# Fitting a nanobody to U6 snRNA phosphodiesterase 1

How can a binder cover exposed hydrophobic side chains while also satisfying the charges of both signs around them? That is the problem at this site on U6 snRNA phosphodiesterase 1, an RNA-processing enzyme.

Target sequence: MNAAPLVGYSSSGSEDEAEAVAAGRSKPGSGLHRCGQNPLPSQRFPVPDSVLNMFPSTEEGPEDDSARHGGRIRTFPHERGNWATHIYIPYEANEEFQDLLDVLLPRAQMFAPRLVQMEEFHLSLSQSVVLRHHWILPFVQVLKDRMASFQRFFFTANRVKIYTNQEKTRTFIGLEVSSGHAQFLDMVSEVDRVMKEFDLTTFYQDPSFHVSLAWCVGDARLQLEGQCQQELQEIVDEFEDSEMLLRVLAEQVRCKSGNKFFSMPLK

Starting nanobody: QVQLVESGGGLVQVGGSLRLSCVVSGSVSNMIMMGWYRQAPGKRREMVADIFKFGLTFYAGSVKGRFTISRDNAKKTSYLQMNNVKPEDTGVYYCRLDTTGDYWGQGTQVTVSS

Folding the sequences together gives this model.
């Protein structure tokens, strides 16, 4: 079943799969509900905007028979978030990266006080899509087979950019990849072939590969683009000049589906 | 209107072989997955085998190595070759087409006798 087109839409370089704010959860801090910068987010685990656009069934029924109901598709229940699937490279924040964030975030908060730090970091290789439960293992198997030939590679994400989700209800500060873009494109090309085989939405055209650092509610581009972005870039440039500290080894691809994680190490 | 018609069911001796066929009729775009499910008396319907349009196959552990699913995309047909059948393979076998819609056949009875 191709439920992915119903939920896979996102803007280029989107944070839909990394951001769970549409349901009021801030991803950079499970305790972001402790941040006064999120006006009334859900105190439960919020989901990304792309996942929130999946409103159909809430039934739980793993092997329930499926039939059309008067020309409608009867689906097994897929609770929001259970089968939401995205593919990414995890980005591990070492001490030096955290030191950078500790300088960047307060400076950015002077321009957009509601910014909160991301809790976990990653670089997306797919949009967020919905898989039928019984497609998950076949999907992961094909993905593992296709990823098996990729080598580990170094990349650098050091260009400050401001992103929004498609609905412009969330704004993100990210570091765009400047070195390694071609390797990311190669990986996305293979991920997209798997997506097409399962009739799922492919990644964005002309992607902007990045790691999101922080986010806030609303469209804060006017506050953050321009002077804020320039100041943050100067901080990043000074930090990187000393030790190439933003050069990171991509060692694995990870697929999250619902609450399950599947790791595919690179060679 | 999409219809799935199974054939090939019947009585088969333990250790024997049987081949099920499922023909899809009607206008269907992108037949992503075809599958075979079965329901034994007093049990829930369970997956037996799935095959995707690109050839990837998946089998229930209880039939792996004994059953083979295949498909002919030009004929819009899936096949389940059942070899070395066991009494626990007895049940009604349903063809499934899982695409943008979810379609099921009427089922065909397979009975394994000693």
């Amino acid at each position: 079943m191709n439920a992915a087109p119903l939920v896979g839409y996102s803007s280029s370089g989107s944070e839909d799969e990394a951001e769970a704010v549409a349901a009021g959860r801030s991803k950079p801090g499970s305790g972001l509900h402790r941040c006064g910068q999120n006006p009334l987010p859900s105190q439960r685990f919020p989901v990304p905007d792309s996942v929130l656009n999946m409103f159909p069934s809430t039934e739980e029924g793993p092997e329930d028979d499926s039939a059309r109901h008067g020309g409608r598709i009867r689906t097994f229940p897929h609770e929001r978030g259970n089968w939401a699937t995205h593919i990414y490279i995890p980005y591990e924040a070492n001490e030096e990266f955290q030191d950078l964030l500790d300088v960047l975030l307060p400076r950015a908060q002077m321009f957009a006080p509601r910014l909160v730090q991301m809790e976990e970091f990653h670089l997306s290789l797919s949009q967020s899509v919905v898989l039928r439960h019984h497609w998950i293992l076949p999907f992961v198997q094909v993905l593992k087979d296709r990823m098996a030939s990729f080598q580990r590679f170094f990349f650098t994400a050091n260009r400050v950019k401001i992103y929004t989700n498609q609905e412009k209800t969330r704004t993100f500060i990210g570091l765009e990849v400047s070195s390694g873009h071609a390797q990311f494109l190669d990986m996305v090309s293979e991920v997209d072939r798997v997506m097409k085989e399962f009739d799922l939405t492919t990644f964005y055209q002309d992607p902007s590969f990045h790691v999101s650092l922080a986010w806030c509610v609303g469209d804060a581009r006017l506050q953050l683009e321009g002077q804020c972005q320039q100041e943050l870039q100067e901080i990043v440039d000074e930090f990187e000049d000393s030790e190439m500290l933003l050069r990171v080894l991509a060692e694995q691809v990870r697929c999250k589906s619902g609450n399950k994680f599947f790791s595919m190490p690179l060679k | 209107q999409v219809q799935l018609v199974e054939s090939g069911g019947g009585l088969v001796q333990v250790g024997g072989s049987l081949r099920l066929s499922c023909v899809v009729s009607g206008s269907v775009s992108n037949m992503i997955m075809m599958g075979w499910y079965r329901q034994a008396p007093g049990k829930r319907r369970e997956m037996v085998a799935d095959i995707f349009k690109f050839g990837l196959t998946f089998y229930a552990g209880s039939v792996k190595g004994r059953f083979t699913i295949s498909r002919d995309n030009a004929k819009k047909t899936s096949y389940l070759q059942m070899n070395n059948v066991k009494p626990e393979d007895t049940g009604v076998y349903y063809c499934r087409l899982d695409t943008t819609g979810d379609y099921w056949g009427q089922g065909t009875q397979v009975t394994v006798s000693s």

Nanobody numbering is sequential rather than by an antibody scheme. All structures and binding effects here come from computation, not from experiment. Each step edits the parent, meaning the best design so far. The starting nanobody has no reliably predicted pose.

## 1. Arg96→Leu

The thing to know about Arg96→Leu is that it leaves predicted binding about the same. The edit removes a positive charge from the binder's CDR3, but neither version docks convincingly, so there are no contacts to compare. Arg96 stays.

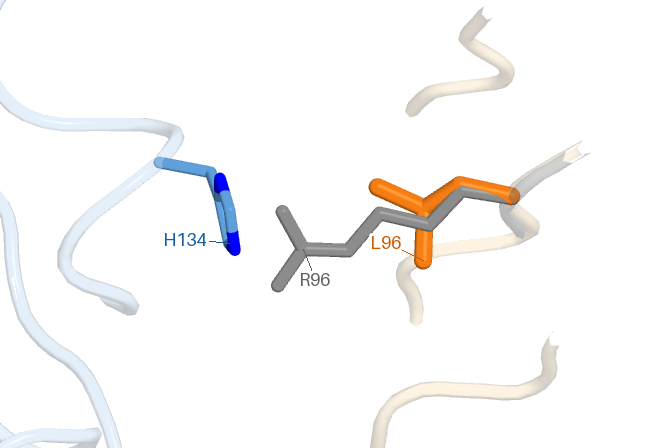
Arg96→Leu near target His134, with the old side chain gray, the new one orange and the target's residues blue. Only one of the repeated predictions is pictured each time, with dashes for its possible hydrogen bonds; only those that persist from model to model count as bonds in the text.

## 2. Leu56→Ile

For Leu56→Ile, the predicted trend in binding is flat. Moving a side-chain branch in CDR2 still yields no dependable pose, and the parent is kept.

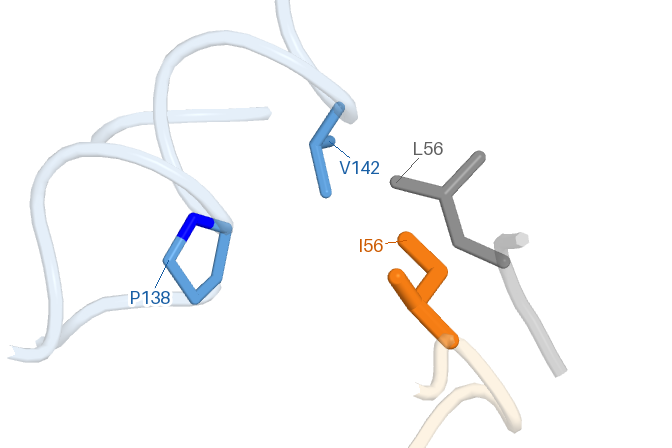
Leu56→Ile with target Pro138 and Val142.

## 3. Phe54→Leu

The Phe54→Leu variant is predicted to engage the target far more strongly than the parent. A credible pose appears, with CDR2's Leu54 resting against target Lys196 and Glu197 and hydrogen-bonding to Glu197 through its backbone. The smaller, more flexible leucine may fit along these long side chains where a rigid ring cannot. This variant becomes the parent.

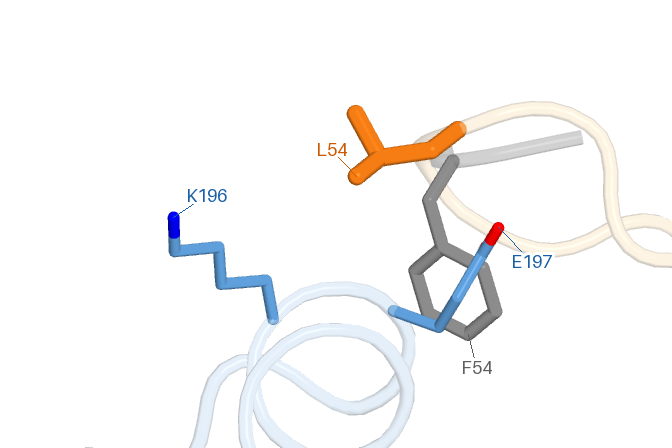
Phe54→Leu with target Lys196 and Glu197.

## 4. Ile32→Pro, Leu56→Ser and Thr100→Tyr

When Ile32→Pro, Leu56→Ser and Thr100→Tyr enter together, predicted binding improves, in a different pose. In CDR1, Pro32 keeps isoleucine's contacts with target Trp135 and Asp199 but loses Phe198. In CDR2, Leu56 lay against target Val142, Glu197 and Phe198, whereas Ser56 concentrates on Glu197, hydrogen-bonding through both backbone and side chain.

In CDR3, Thr100 only grazed target Arg132. Tyr100 lies against Arg132 and Trp135 and hydrogen-bonds to the target's Val130 backbone. All three edits carry forward, and none can claim the gain alone.

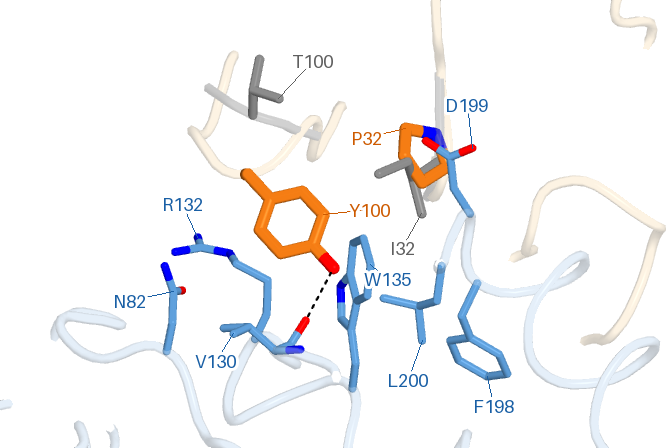
Thr100→Tyr and Ile32→Pro among target residues including Val130, Arg132, Trp135 and Asp199.

## 5. Phe58→Pro

Were the binder to take on Phe58→Pro, the predicted result would be a large loss of binding. CDR2's Phe58 covers target Pro138, Gln141 and Val142, a largely nonpolar helical patch. With proline, no reliable pose remains, perhaps because it both removes that cover and distorts the binder's backbone. Phe58 stays.

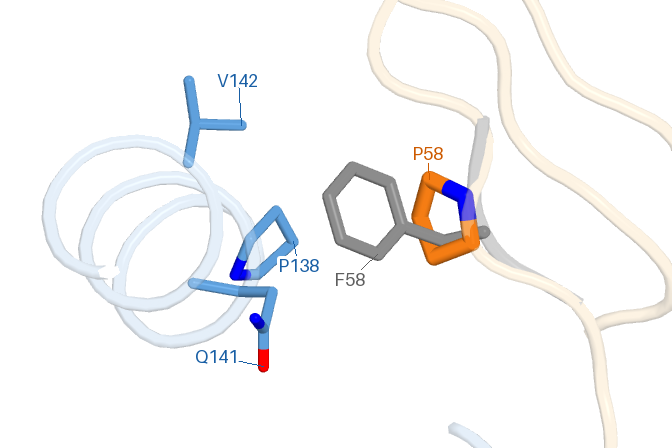
Phe58→Pro with target Pro138, Gln141 and Val142.

## 6. Tyr100→Leu

Tyr100→Leu underperforms the parent in predicted binding. Leucine merely brushes target Arg132, giving up the Trp135 contact and the Val130 hydrogen bond. As the pose shifts, binder Thr99 gains a backbone hydrogen bond to Arg132, but binder Asp102 loses its salt bridge there and Leu54 loses its bond to target Glu197. Hydrophobicity alone seems a poor substitute for tyrosine's ring and hydroxyl, so Tyr100 stays.

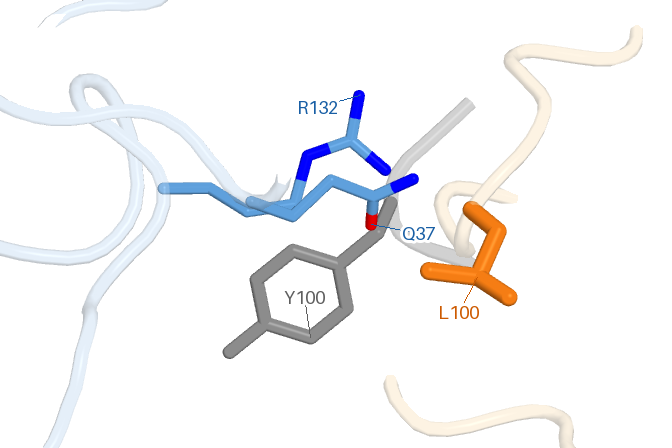
Tyr100→Leu with target Gln37 and Arg132.

## 7. Leu54→Ile

The point about Leu54→Ile is that it greatly weakens the predicted interaction. Leucine's contacts with target Lys196 and Glu197 give way to no trustworthy pose. The two residues are isomers, so shape is the likely issue: isoleucine branches next to the backbone, which here must approach Glu197. Leu54 is retained.

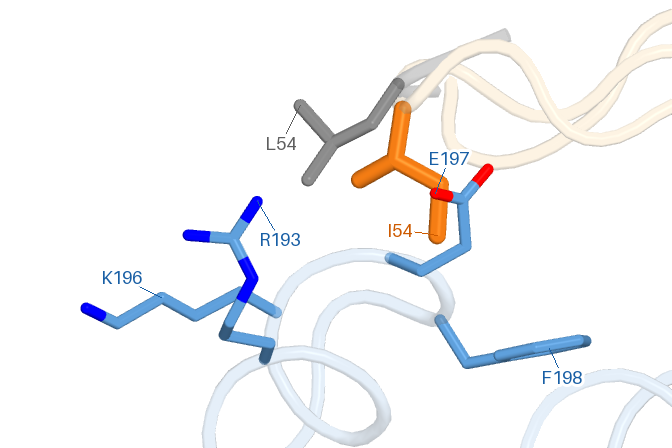
Leu54→Ile with target Arg193, Lys196, Glu197 and Phe198.

## 8. Asp98→Asn

With Asp98→Asn, predicted binding heads sharply downward. CDR3's Asp98 forms a salt bridge with target Arg132 and hydrogen bonds with His134 and Trp135. Neutral asparagine keeps the hydrogen bonds but loses the bridge. The pose shifts, and binder Tyr100 loses its hold on Val130, Arg132 and Trp135. The charge appears to anchor the loop, and Asp98 stays.

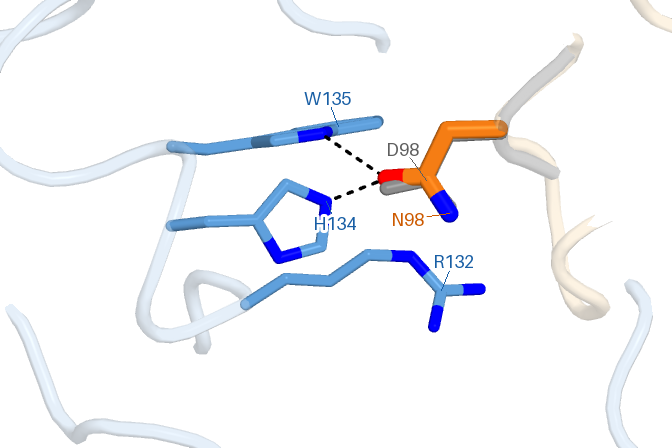
Asp98→Asn with target Arg132, His134 and Trp135.

## 9. Met33→Leu, Phe52→Ile and Tyr100→Arg

The variant carrying Met33→Leu, Phe52→Ile and Tyr100→Arg is predicted to engage the target far less strongly than the parent. It has no convincing pose. In the parent, all three residues touch target Trp135, and Phe52 also reaches Pro138, Glu197 and Phe198. Losing two rings could undo that packing, and Arg100 might repel target Arg132, but the effects cannot be separated. None is kept.

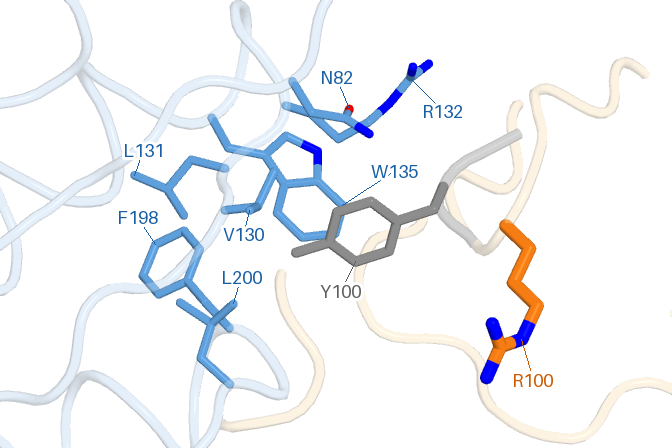
Tyr100→Arg among target residues including Val130, Arg132 and Trp135.

## 10. Leu54→Thr, Arg96→Pro and Tyr100→His

When Leu54→Thr, Arg96→Pro and Tyr100→His are introduced, predicted binding is greatly weakened, and docking becomes uncertain. Threonine branches like isoleucine, so it may fit poorly by target Glu197. Proline cannot offer the long side chain that Arg96 rests against target His134, and histidine may fall short of target Val130. Any of these could be responsible, and the parent stands.

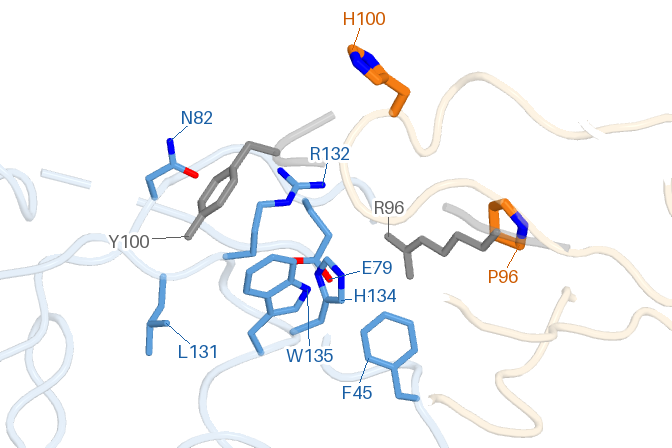
Tyr100→His and Arg96→Pro among target residues including Arg132, His134 and Trp135.

## 11. Asn30→Ser

Giving the binder Asn30→Ser would bring a predicted improvement in binding. Both versions of this CDR1 residue hydrogen-bond to target Asp199. The pose shifts, however, and binder Lys53 gains contact with Asp199 and a backbone-to-backbone hydrogen bond with target Glu197. The shorter serine may let CDR2 settle closer. It carries forward.

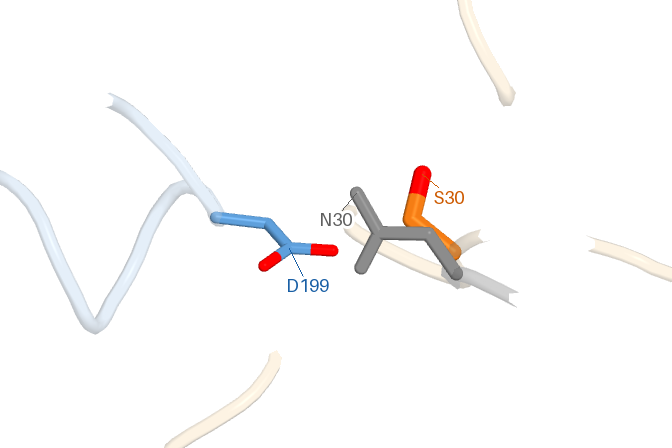
Asn30→Ser with target Asp199.

## 12. Asp102→Pro

Set against the parent, Asp102→Pro falls short in predicted binding. CDR3's Asp102 forms a salt bridge with target Arg132, while proline makes no lasting contact and the pose changes. Lost charge, a constrained backbone or both could explain this. Asp102 stays.

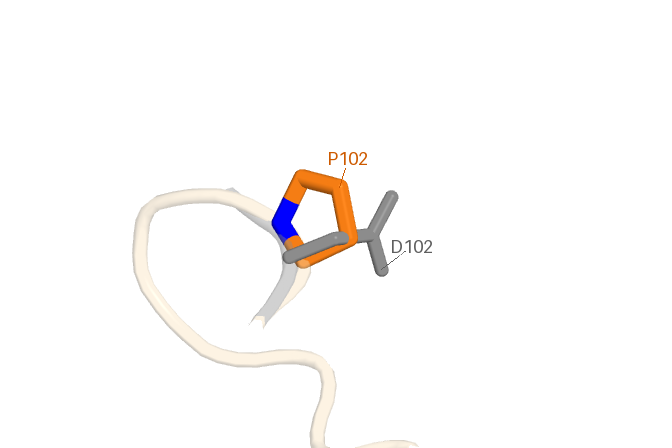
Asp102→Pro, with no target residue close enough to be drawn.

## 13. Asp50→Leu

What matters about Asp50→Leu is that it weakens the predicted interaction. CDR2's Asp50 has no consistent target contact, and leucine only skims target Pro138. In the shifted pose, binder Phe58 picks up target Leu137, but the hydrogen bonds from Lys53 to target Glu197 and from Tyr100 to target Val130 disappear. Asp50 may help position the loops, and it is kept.

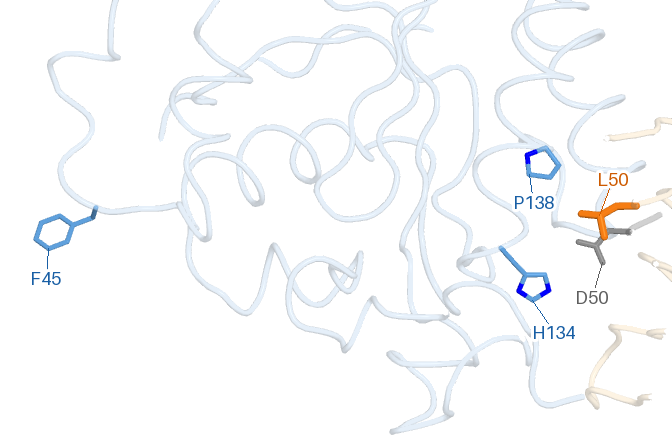
Asp50→Leu with target Phe45, His134 and Pro138.

## 14. Thr99→Asn

For Thr99→Asn, the predicted direction of binding is upward. Neither residue at this CDR3 position touches the target consistently, and the shifted pose loses hydrogen bonds from binder Arg96 to target His134 and from Asp98 to target Trp135. The contacts do not explain the gain. Asn99 is adopted.

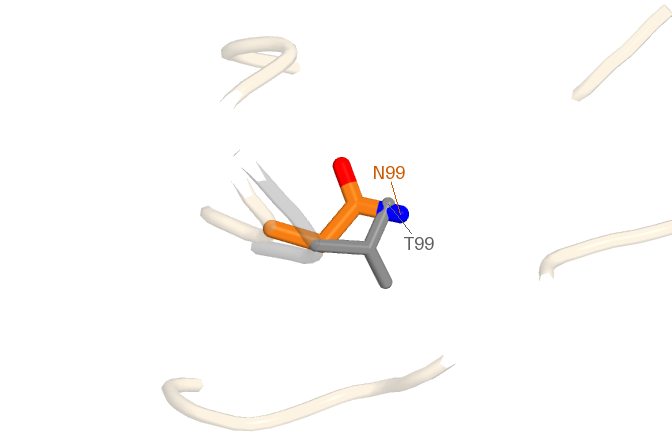
Thr99→Asn, with no target residue near enough to be shown.

## What this target wants

The best design carries Asn30→Ser, Ile32→Pro, Phe54→Leu, Leu56→Ser, Thr99→Asn and Thr100→Tyr. It has a confidently modelled interface and is predicted to bind far better than the start.

Final nanobody: QVQLVESGGGLVQVGGSLRLSCVVSGSVSSMPMMGWYRQAPGKRREMVADIFKLGSTFYAGSVKGRFTISRDNAKKTSYLQMNNVKPEDTGVYYCRLDNYGDYWGQGTQVTVSS

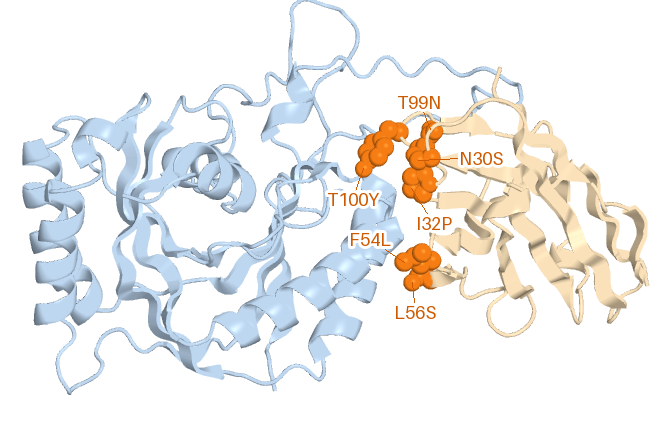
The final complex, with the target pale blue, the binder pale orange and side chains that differ from the start as orange spheres.

The predictions favor nonpolar cover for the target's helices. Binder Pro32, Met33 and Phe52 gather around Trp135, while Phe58 lies over Pro138, Gln141 and Val142.

At target Glu197, they favor a CDR2 that offers backbone hydrogen bonds from positions 53 to 56, with leucine at 54 and serine's hydroxyl at 56. Binder Lys53 pairs with target Asp199, and the small Ser30 is preferred to asparagine.

At target Arg132, they favor negative charge, most clearly from binder Asp98, with Asp102 also worth keeping. Beside it, Tyr100 supplies a ring for packing and a hydroxyl that can reach the Val130 backbone. Asn99 is favored for reasons that remain unclear.

The predictions argue against phenylalanine or isoleucine at 54, neutralizing Asp98, proline at 58 or 102, and leucine at 50 or 100.